# Side-chain replacements in a nanobody against the GTP-binding protein Era

The starting design was a 115-residue nanobody modelled against the GTP-binding protein Era from Rhodobacterales, using a target sequence that may represent a single domain.

Target sequence: MSRLTASFWVSAYIARLRLADIPAFVVSHGDDTAGAVLVKQATLDGQATLFHRSFDLATGDRTWAVLAQGAERDVDAAIARQRGFDPDLWVIEVEDRAGRHLLDEDGLA

Starting nanobody: QLQLVESGGGLVQAGGSMRLSCAASRNIGLYTMGWHRQAPGKQRELVAKIDLVSTDYADSVKGRFTISRDNTKNTVYLQMNSLKVEDTAVYYCAANEIGRARVYWGQGTQVTVSS

Co-folded model of the target and the binder:
Amino acid sequence: MSRLTASFWVSAYIARLRLADIPAFVVSHGDDTAGAVLVKQATLDGQATLFHRSFDLATGDRTWAVLAQGAERDVDAAIARQRGFDPDLWVIEVEDRAGRHLLDEDGLA
Amino acid sequence: QLQLVESGGGLVQAGGSMRLSCAASRNIGLYTMGWHRQAPGKQRELVAKIDLVSTDYADSVKGRFTISRDNTKNTVYLQMNSLKVEDTAVYYCAANEIGRARVYWGQGTQVTVSS
Repeated sequence: MSRLTASFWVSAYIARLRLADIPAFVVSHGDDTAGAVLVKQATLDGQATLFHRSFDLATGDRTWAVLAQGAERDVDAAIARQRGFDPDLWVIEVEDRAGRHLLDEDGLA
Repeated sequence: QLQLVESGGGLVQAGGSMRLSCAASRNIGLYTMGWHRQAPGKQRELVAKIDLVSTDYADSVKGRFTISRDNTKNTVYLQMNSLKVEDTAVYYCAANEIGRARVYWGQGTQVTVSS
């Protein structure tokens, strides 16, 4: 099974969000080919959840897992630290009061 | 290549305490860290994990186990209190590379809780 380039995946993800009327932004442009992707879901009440790709040990599948959650300022500080460790990192911000992010949809893992 | 070395396991009486350590060969800030265990005849299960902001625990260990880390020593700990016979298992340290679906495992350390 081939994986998409990071830039193509990001473009497809943002297109899906826009079709659902969920605002999405590229906060940090990473490496086009193989950059790791973080997704920040902001609920617009000062809270946010940060997701990254992980591995579900029970199923053996790739999955999106919570990397940080809490006050948006704390999540943003965690993002800044990770960008310092990995300059090739993509950061996508998704804004929705109901907490939608669509990362659980088919083809987005 | 990340190497993880667990230590601190052994024999302990029920009700006792034990602290496990996991020393990492690289900066643990590049990984989310966790502890898993596998009892005889059972599947490996998550016990505790520590993310960038928060910790999470299996229901069976909440209030008894605490995960922590020391970034200056590249070490993650599992403090186990109020141990029960059913906590008997091989405990494995795991590291998931942040932003990648890649997991590294230690060789495990045996914890045996006697009644």

Residues are numbered sequentially along each chain, without an antibody scheme. The structures and binding effects described here were all computed, and would need confirming by experiment.

The nanobody lay across a set of target strands and an adjoining helix. In CDR1, L30 rested on target F85. In CDR2, D51, L52 and V53 gathered around target L67 and A68, with L52 also reaching the helix. CDR3 spanned target A34, A36, H52, S54, F55, R62, L67 and Q82, and framework W105 met target L57. Each variant was compared with its parent, the best design up to that point.

## 1. G29V

Binder G29, in CDR1, only grazed target Q82 and F85. In terms of predicted binding, G29V was a large step backward from the parent. The variant could not be placed reliably, so contacts offer no explanation. The loop may need glycine's flexibility, or may lack room for a branched side chain.

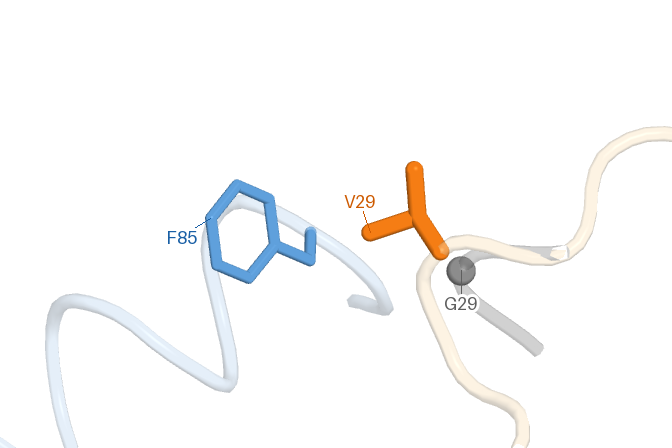
G29V near target F85, with the parent overlaid on the variant's pose, the old side chain in gray, the new one in orange and the target in blue. Throughout, dashed lines are the polar contacts of just the one model drawn; some don't hold up in repeat predictions, and the text doesn't count them.

## 2. L52F

Binder L52 made a backbone-to-backbone hydrogen bond with target L67 and nestled among L67, A78 and Q82. The computed effect of L52F on binding was unfavorable, and leucine stayed. No dependable pose emerged, but a rigid ring plausibly fits less well between strand and helix.

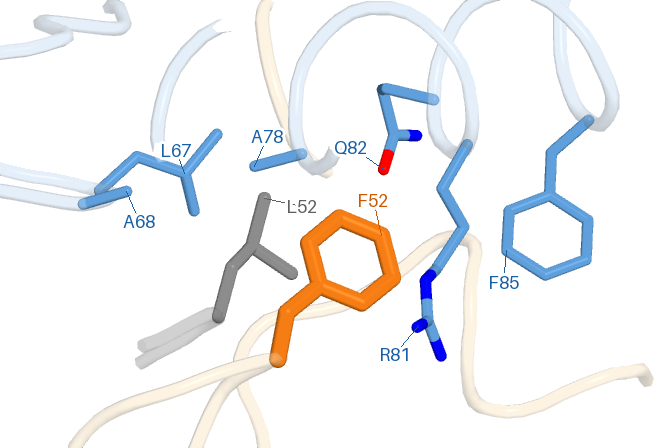
L52F with target L67, A68, A78, R81, Q82 and F85.

## 3. N96L

In CDR3, binder N96 lay against target S54. N96L was predicted to render the nanobody a far weaker binder, and was dropped. Its placement was uncertain, though leucine would presumably offer the serine hydroxyl no hydrogen-bonding partner.

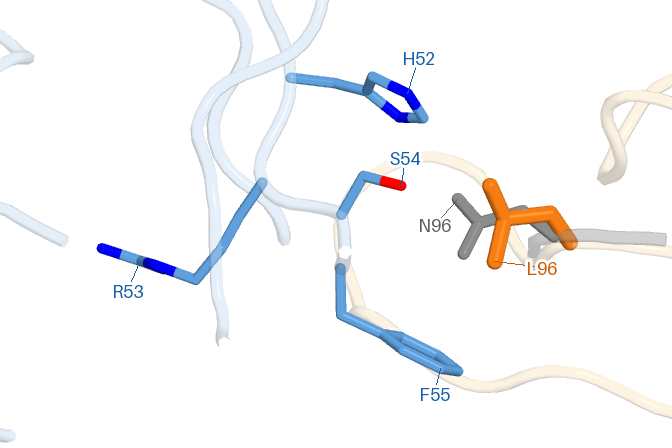
N96L beside target H52, R53, S54 and F55.

## 4. N96D

The same binder asparagine, resting on target S54, was replaced with aspartate. In the N96D variant, modelled recognition of the target improved, and it became the parent.

D96 kept the packing and added a hydrogen bond to S54. Elsewhere, binder A101 gained a backbone-to-backbone hydrogen bond with target R53 and binder V53 reached target D74, while binder I98 lost target Q82. A carboxylate is a strong acceptor of nearly asparagine's shape, and it probably helped seat CDR3 along the strand.

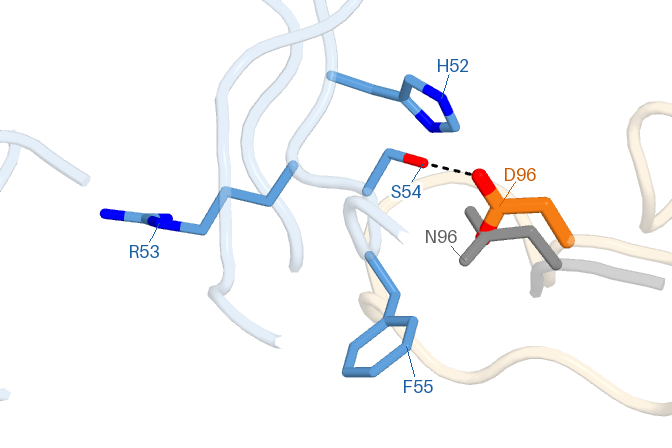
N96D beside target H52, R53, S54 and F55.

## 5. L52R

Binder L52, tucked against target L67, A78 and Q82, was changed to arginine. L52R probably left the nanobody binding much less tightly, going by the prediction, so the parent stood. There was no trustworthy pose to inspect, but a long, charged side chain seems ill suited to this largely nonpolar spot.

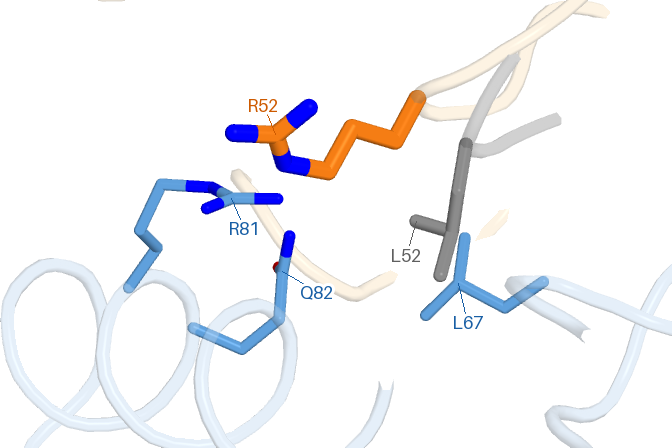
L52R with target L67, R81 and Q82, the parent overlaid on the variant's pose.

## 6. G99Y

Binder G99, in CDR3, hydrogen-bonded through its backbone to target H52. Introducing G99Y brought a steep decline in predicted binding, and glycine was retained. The complex was too uncertain to interpret. Tyrosine may have crowded the interface or disfavored a backbone conformation open to glycine.

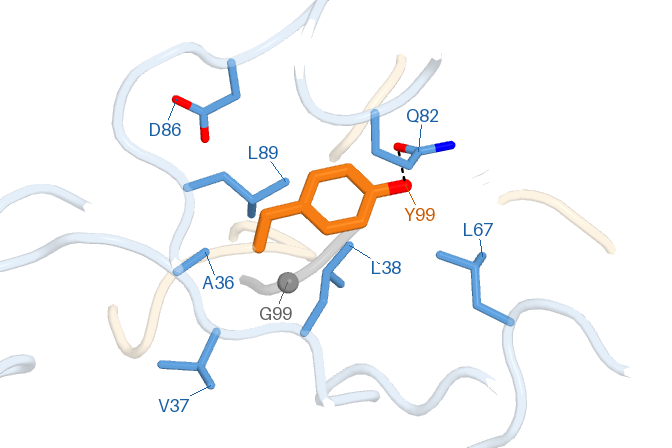
G99Y with target A36, V37, L38, L67, Q82, D86 and L89.

## 7. N27R

Binder N27, in CDR1, made glancing contact with target F85. For predicted binding, N27R was neither a gain nor a loss, and it was not carried forward. Arginine did lie against the ring, but that contact may have been worth no more than the cost of ordering a flexible side chain.

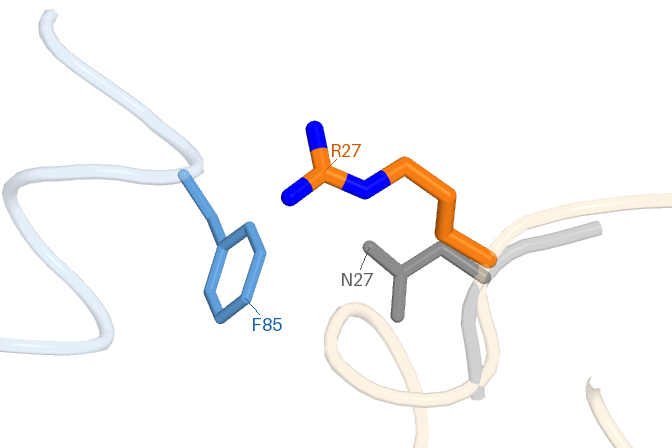
N27R next to target F85.

## 8. D51L

Binder D51, in CDR2, pressed against target L67. The computed effect of D51L was strongly favorable for binding, making D51L+N96D the parent. Leucine only brushed target V66 and L67, so added packing does not explain the gain. More likely, the benefit came from removing a carboxylate that was costly to strip of water beside a hydrophobic surface.

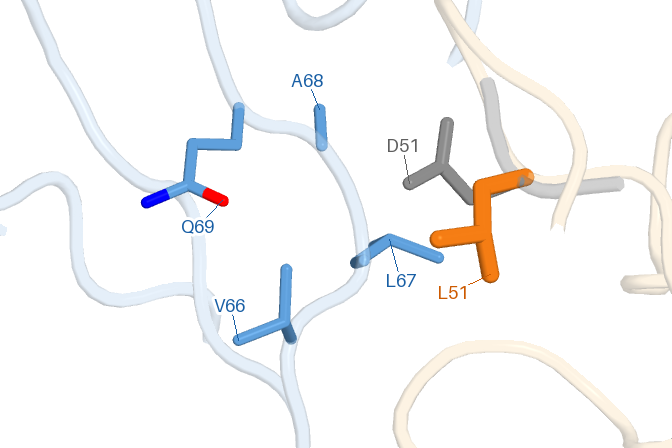
D51L alongside target V66, L67, A68 and Q69.

## 9. D96S

Binder D96, hydrogen-bonded to target S54, was shortened to serine. D96S rendered the nanobody much less effective at binding in the model, so aspartate stayed. Serine scarcely reached target H52 and S54, and binder A101 lost both its backbone hydrogen bond and its packing with target R53. Polarity alone was apparently insufficient, and aspartate's reach or charge may support the neighboring loop.

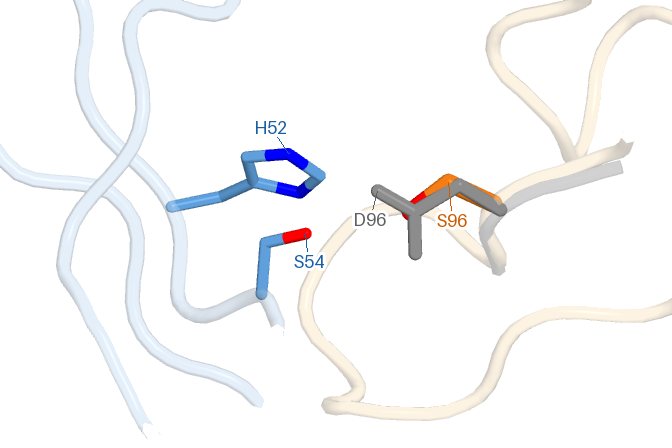
D96S with target H52 and S54.

## 10. V53L

Binder V53, in CDR2, contacted target A68, Q69 and D74. Predicted recognition was better in the V53L variant, and D51L+V53L+N96D became the parent. Leucine kept target A68 and D74, gave up Q69, and picked up V75 and A78 on the helix. Its extra length probably let it cover nonpolar surface beyond valine's reach.

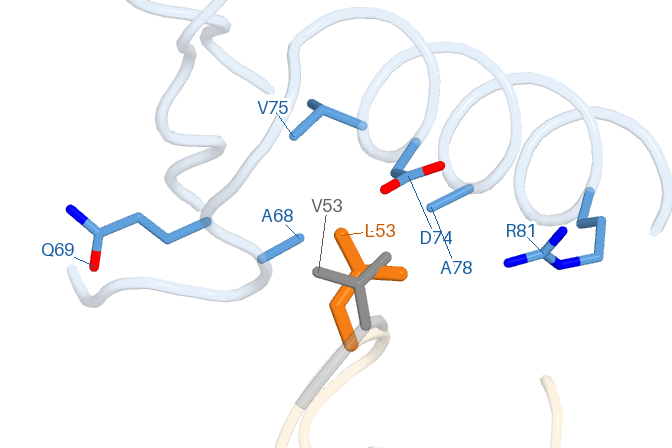
V53L among target A68, Q69, D74, V75, A78 and R81.

## 11. L52W

In this parent, binder L52 touched target L67 and A78 and kept its backbone bond to L67. L52W was expected to leave the nanobody binding far less tightly, and was set aside.

Tryptophan preserved that bond and contacted target L50, L67, A68, A78, I79 and Q82, while binder L51 settled onto L67. However, binder G29 lost a backbone hydrogen bond to target Q82, and binder L53 lost target A78. The large ring seems to have won its contacts at its neighbors' expense.

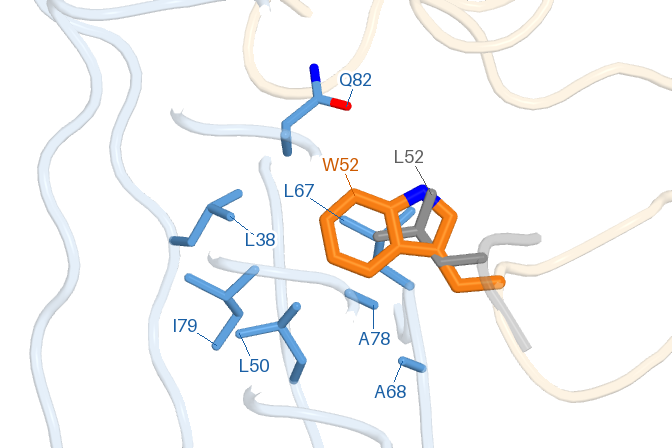
L52W among target L38, L50, L67, A68, A78, I79 and Q82.

## 12. T32A

Binder T32, in CDR1, lightly touched target H52 and L67. Introducing T32A produced no appreciable shift in computed binding, and the parent was kept. Alanine made no consistent target contact, suggesting that threonine's marginal contacts had contributed little.

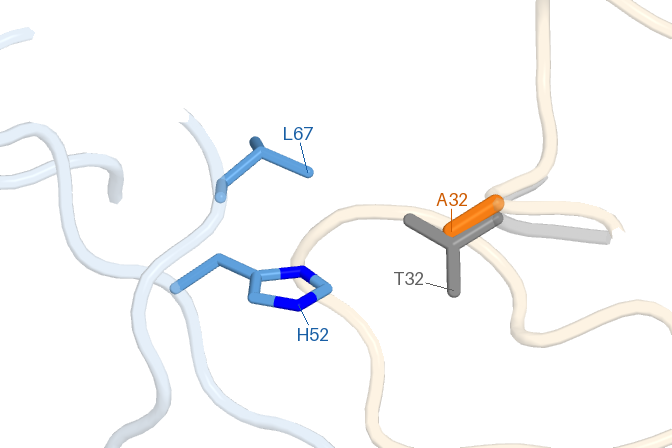
T32A near target H52 and L67.

## 13. L51D

Binder L51, which skimmed target V66 and L67, was returned to aspartate with L53 now present. In terms of predicted binding, L51D was a step backward, so leucine remained. Aspartate again lay on target L67, while binder R44 lost target L57 and binder I98 lost target Q82. This reversal supported the idea that a charge is costly here, even when it makes closer contact.

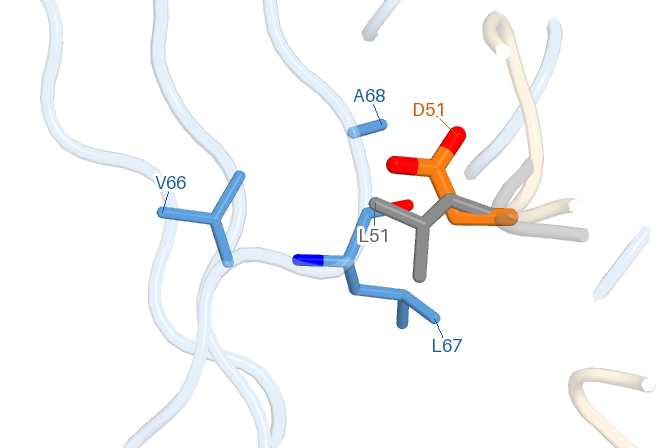
L51D alongside target V66, L67 and A68.

## 14. N27D

Binder N27 rested on target F85 in this parent. The modelled effect of N27D on binding was neutral, and asparagine was kept. Aspartate made only slight contact with the ring. Since neither a positive nor a negative replacement mattered much, this position probably contributes little.

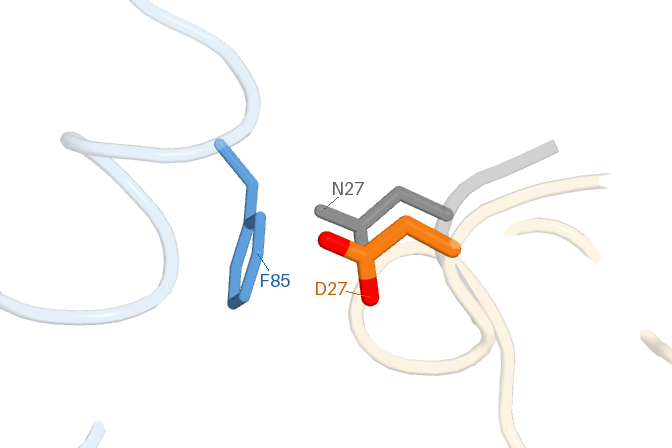
N27D next to target F85.

## 15. L52H

Binder L52, backbone-bonded to target L67 and packed between L67 and A78, was changed to histidine. L52H was predicted to make the nanobody a far poorer binder, and was not kept.

Histidine touched target R81 instead, and the backbone bond disappeared. Binder L51 gained packing on target L67, but binder L53 lost target A68, D74 and V75. A polar ring apparently could not hold CDR2 in leucine's seat.

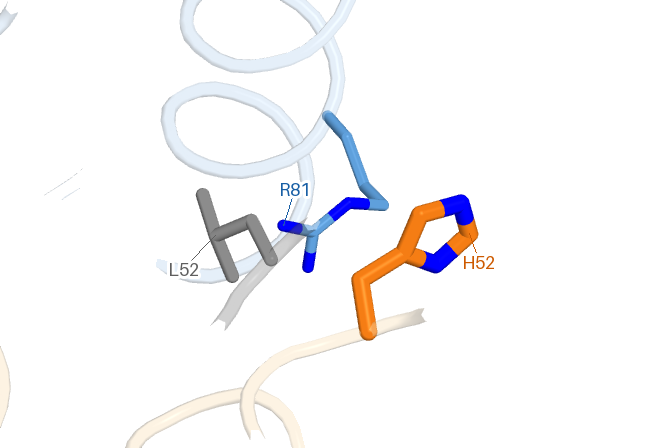
L52H near target R81, the parent overlaid on the variant's pose.

## 16. A101D

Binder A101, in CDR3, paired its backbone with target R53 and lay against R53, S54 and R62. In the A101D variant, predicted recognition was much poorer than in the parent, which was retained.

Aspartate contacted target R62 and formed a salt bridge with it, but the backbone pairing was gone, and binder D96 lost its packing on target S54. The ion pair probably could not repay the loss of the close approach that alanine allowed.

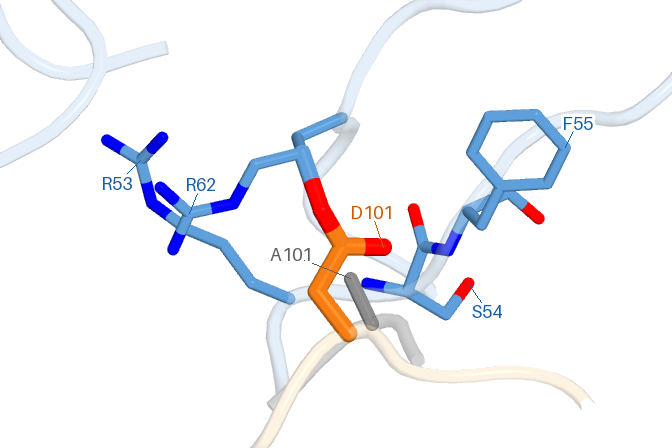
A101D with target R53, S54, F55 and R62.

## 17. L51I

Binder L51, in light contact with target V66 and L67, was exchanged for its isomer. By the prediction, L51I left the nanobody binding about as tightly, and leucine stayed. Isoleucine packed more fully on both residues to no evident benefit, consistent with nonpolar character mattering more here than exact shape.

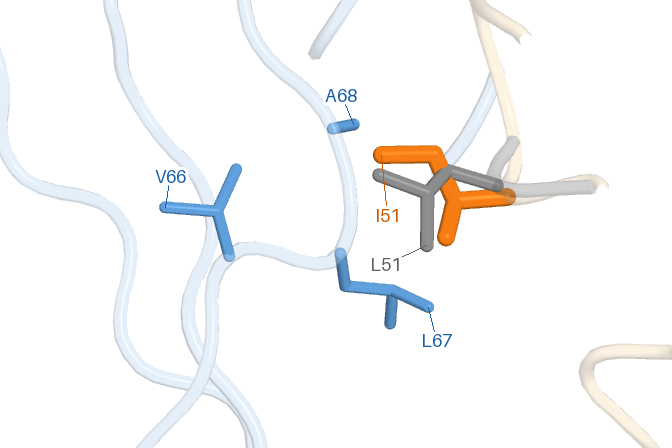
L51I alongside target V66, L67 and A68.

## 18. I98S

Binder I98, in CDR3, bridged target L67 and Q82. Introducing I98S gave a sharp decline in expected binding, and isoleucine was retained. No reliable pose was obtained, but a small polar side chain would presumably leave that hydrophobic contact unfilled.

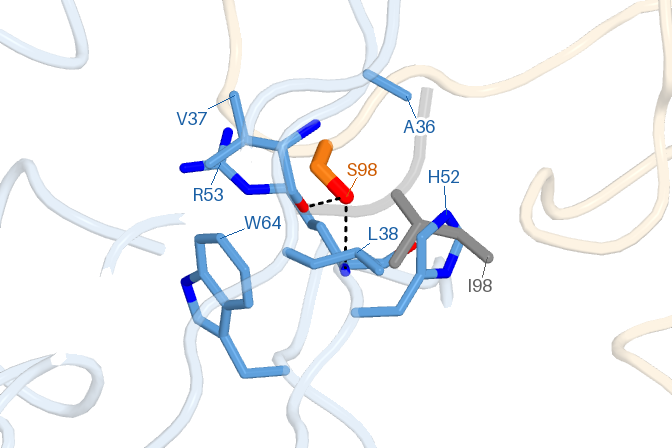
I98S with target A36, V37, L38, H52, R53 and W64, the parent overlaid on the variant's pose.

## The resulting design and what the target wants

The best design was D51L+V53L+N96D, predicted to bind far better than the start and modelled with a confident interface.

Final nanobody: QLQLVESGGGLVQAGGSMRLSCAASRNIGLYTMGWHRQAPGKQRELVAKILLLSTDYADSVKGRFTISRDNTKNTVYLQMNSLKVEDTAVYYCAADEIGRARVYWGQGTQVTVSS

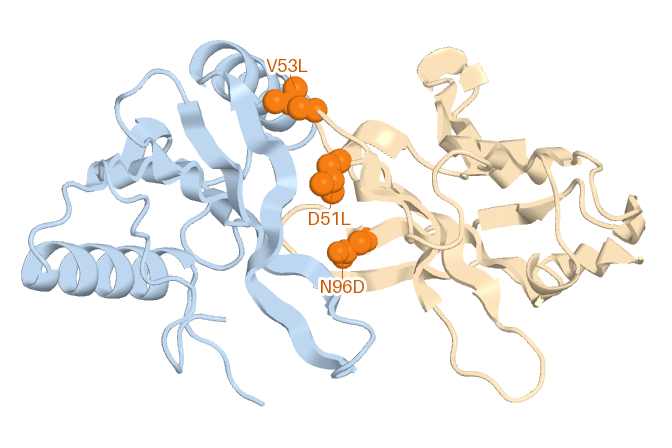
The whole final complex, with the target in pale blue, the binder in pale orange and the side chains that differ from the start as orange spheres.

The predictions favored aliphatic binder side chains around target L67 and the adjoining helix: leucine at 52, leucine over valine at 53, isoleucine at 98, and leucine or isoleucine over aspartate at 51. Along the target strand from H52 to F55, they favored close hydrogen bonding, with binder D96 engaging target S54 and the F55 backbone, and the small G99 and A101 bonding through their own backbones. Glycine was also preferred at binder 29, whose backbone bonded to target Q82.

Other contacts in the final model went untested: binder L30 on target F85, binder V103 on target F55, binder R44 and W105 on target L57, and binder R100, which met target A34 and A36 and formed a salt bridge with D86. Binder positions 27 and 32 tolerated the replacements tried.

The predictions argued against rings or charge at binder 52, larger side chains at 29 and 99, aspartate at 51 or 101, leucine or serine at 96, and serine at 98. Extra contacts, even a salt bridge, were a poor trade when backbone hydrogen bonds to the target were lost with them.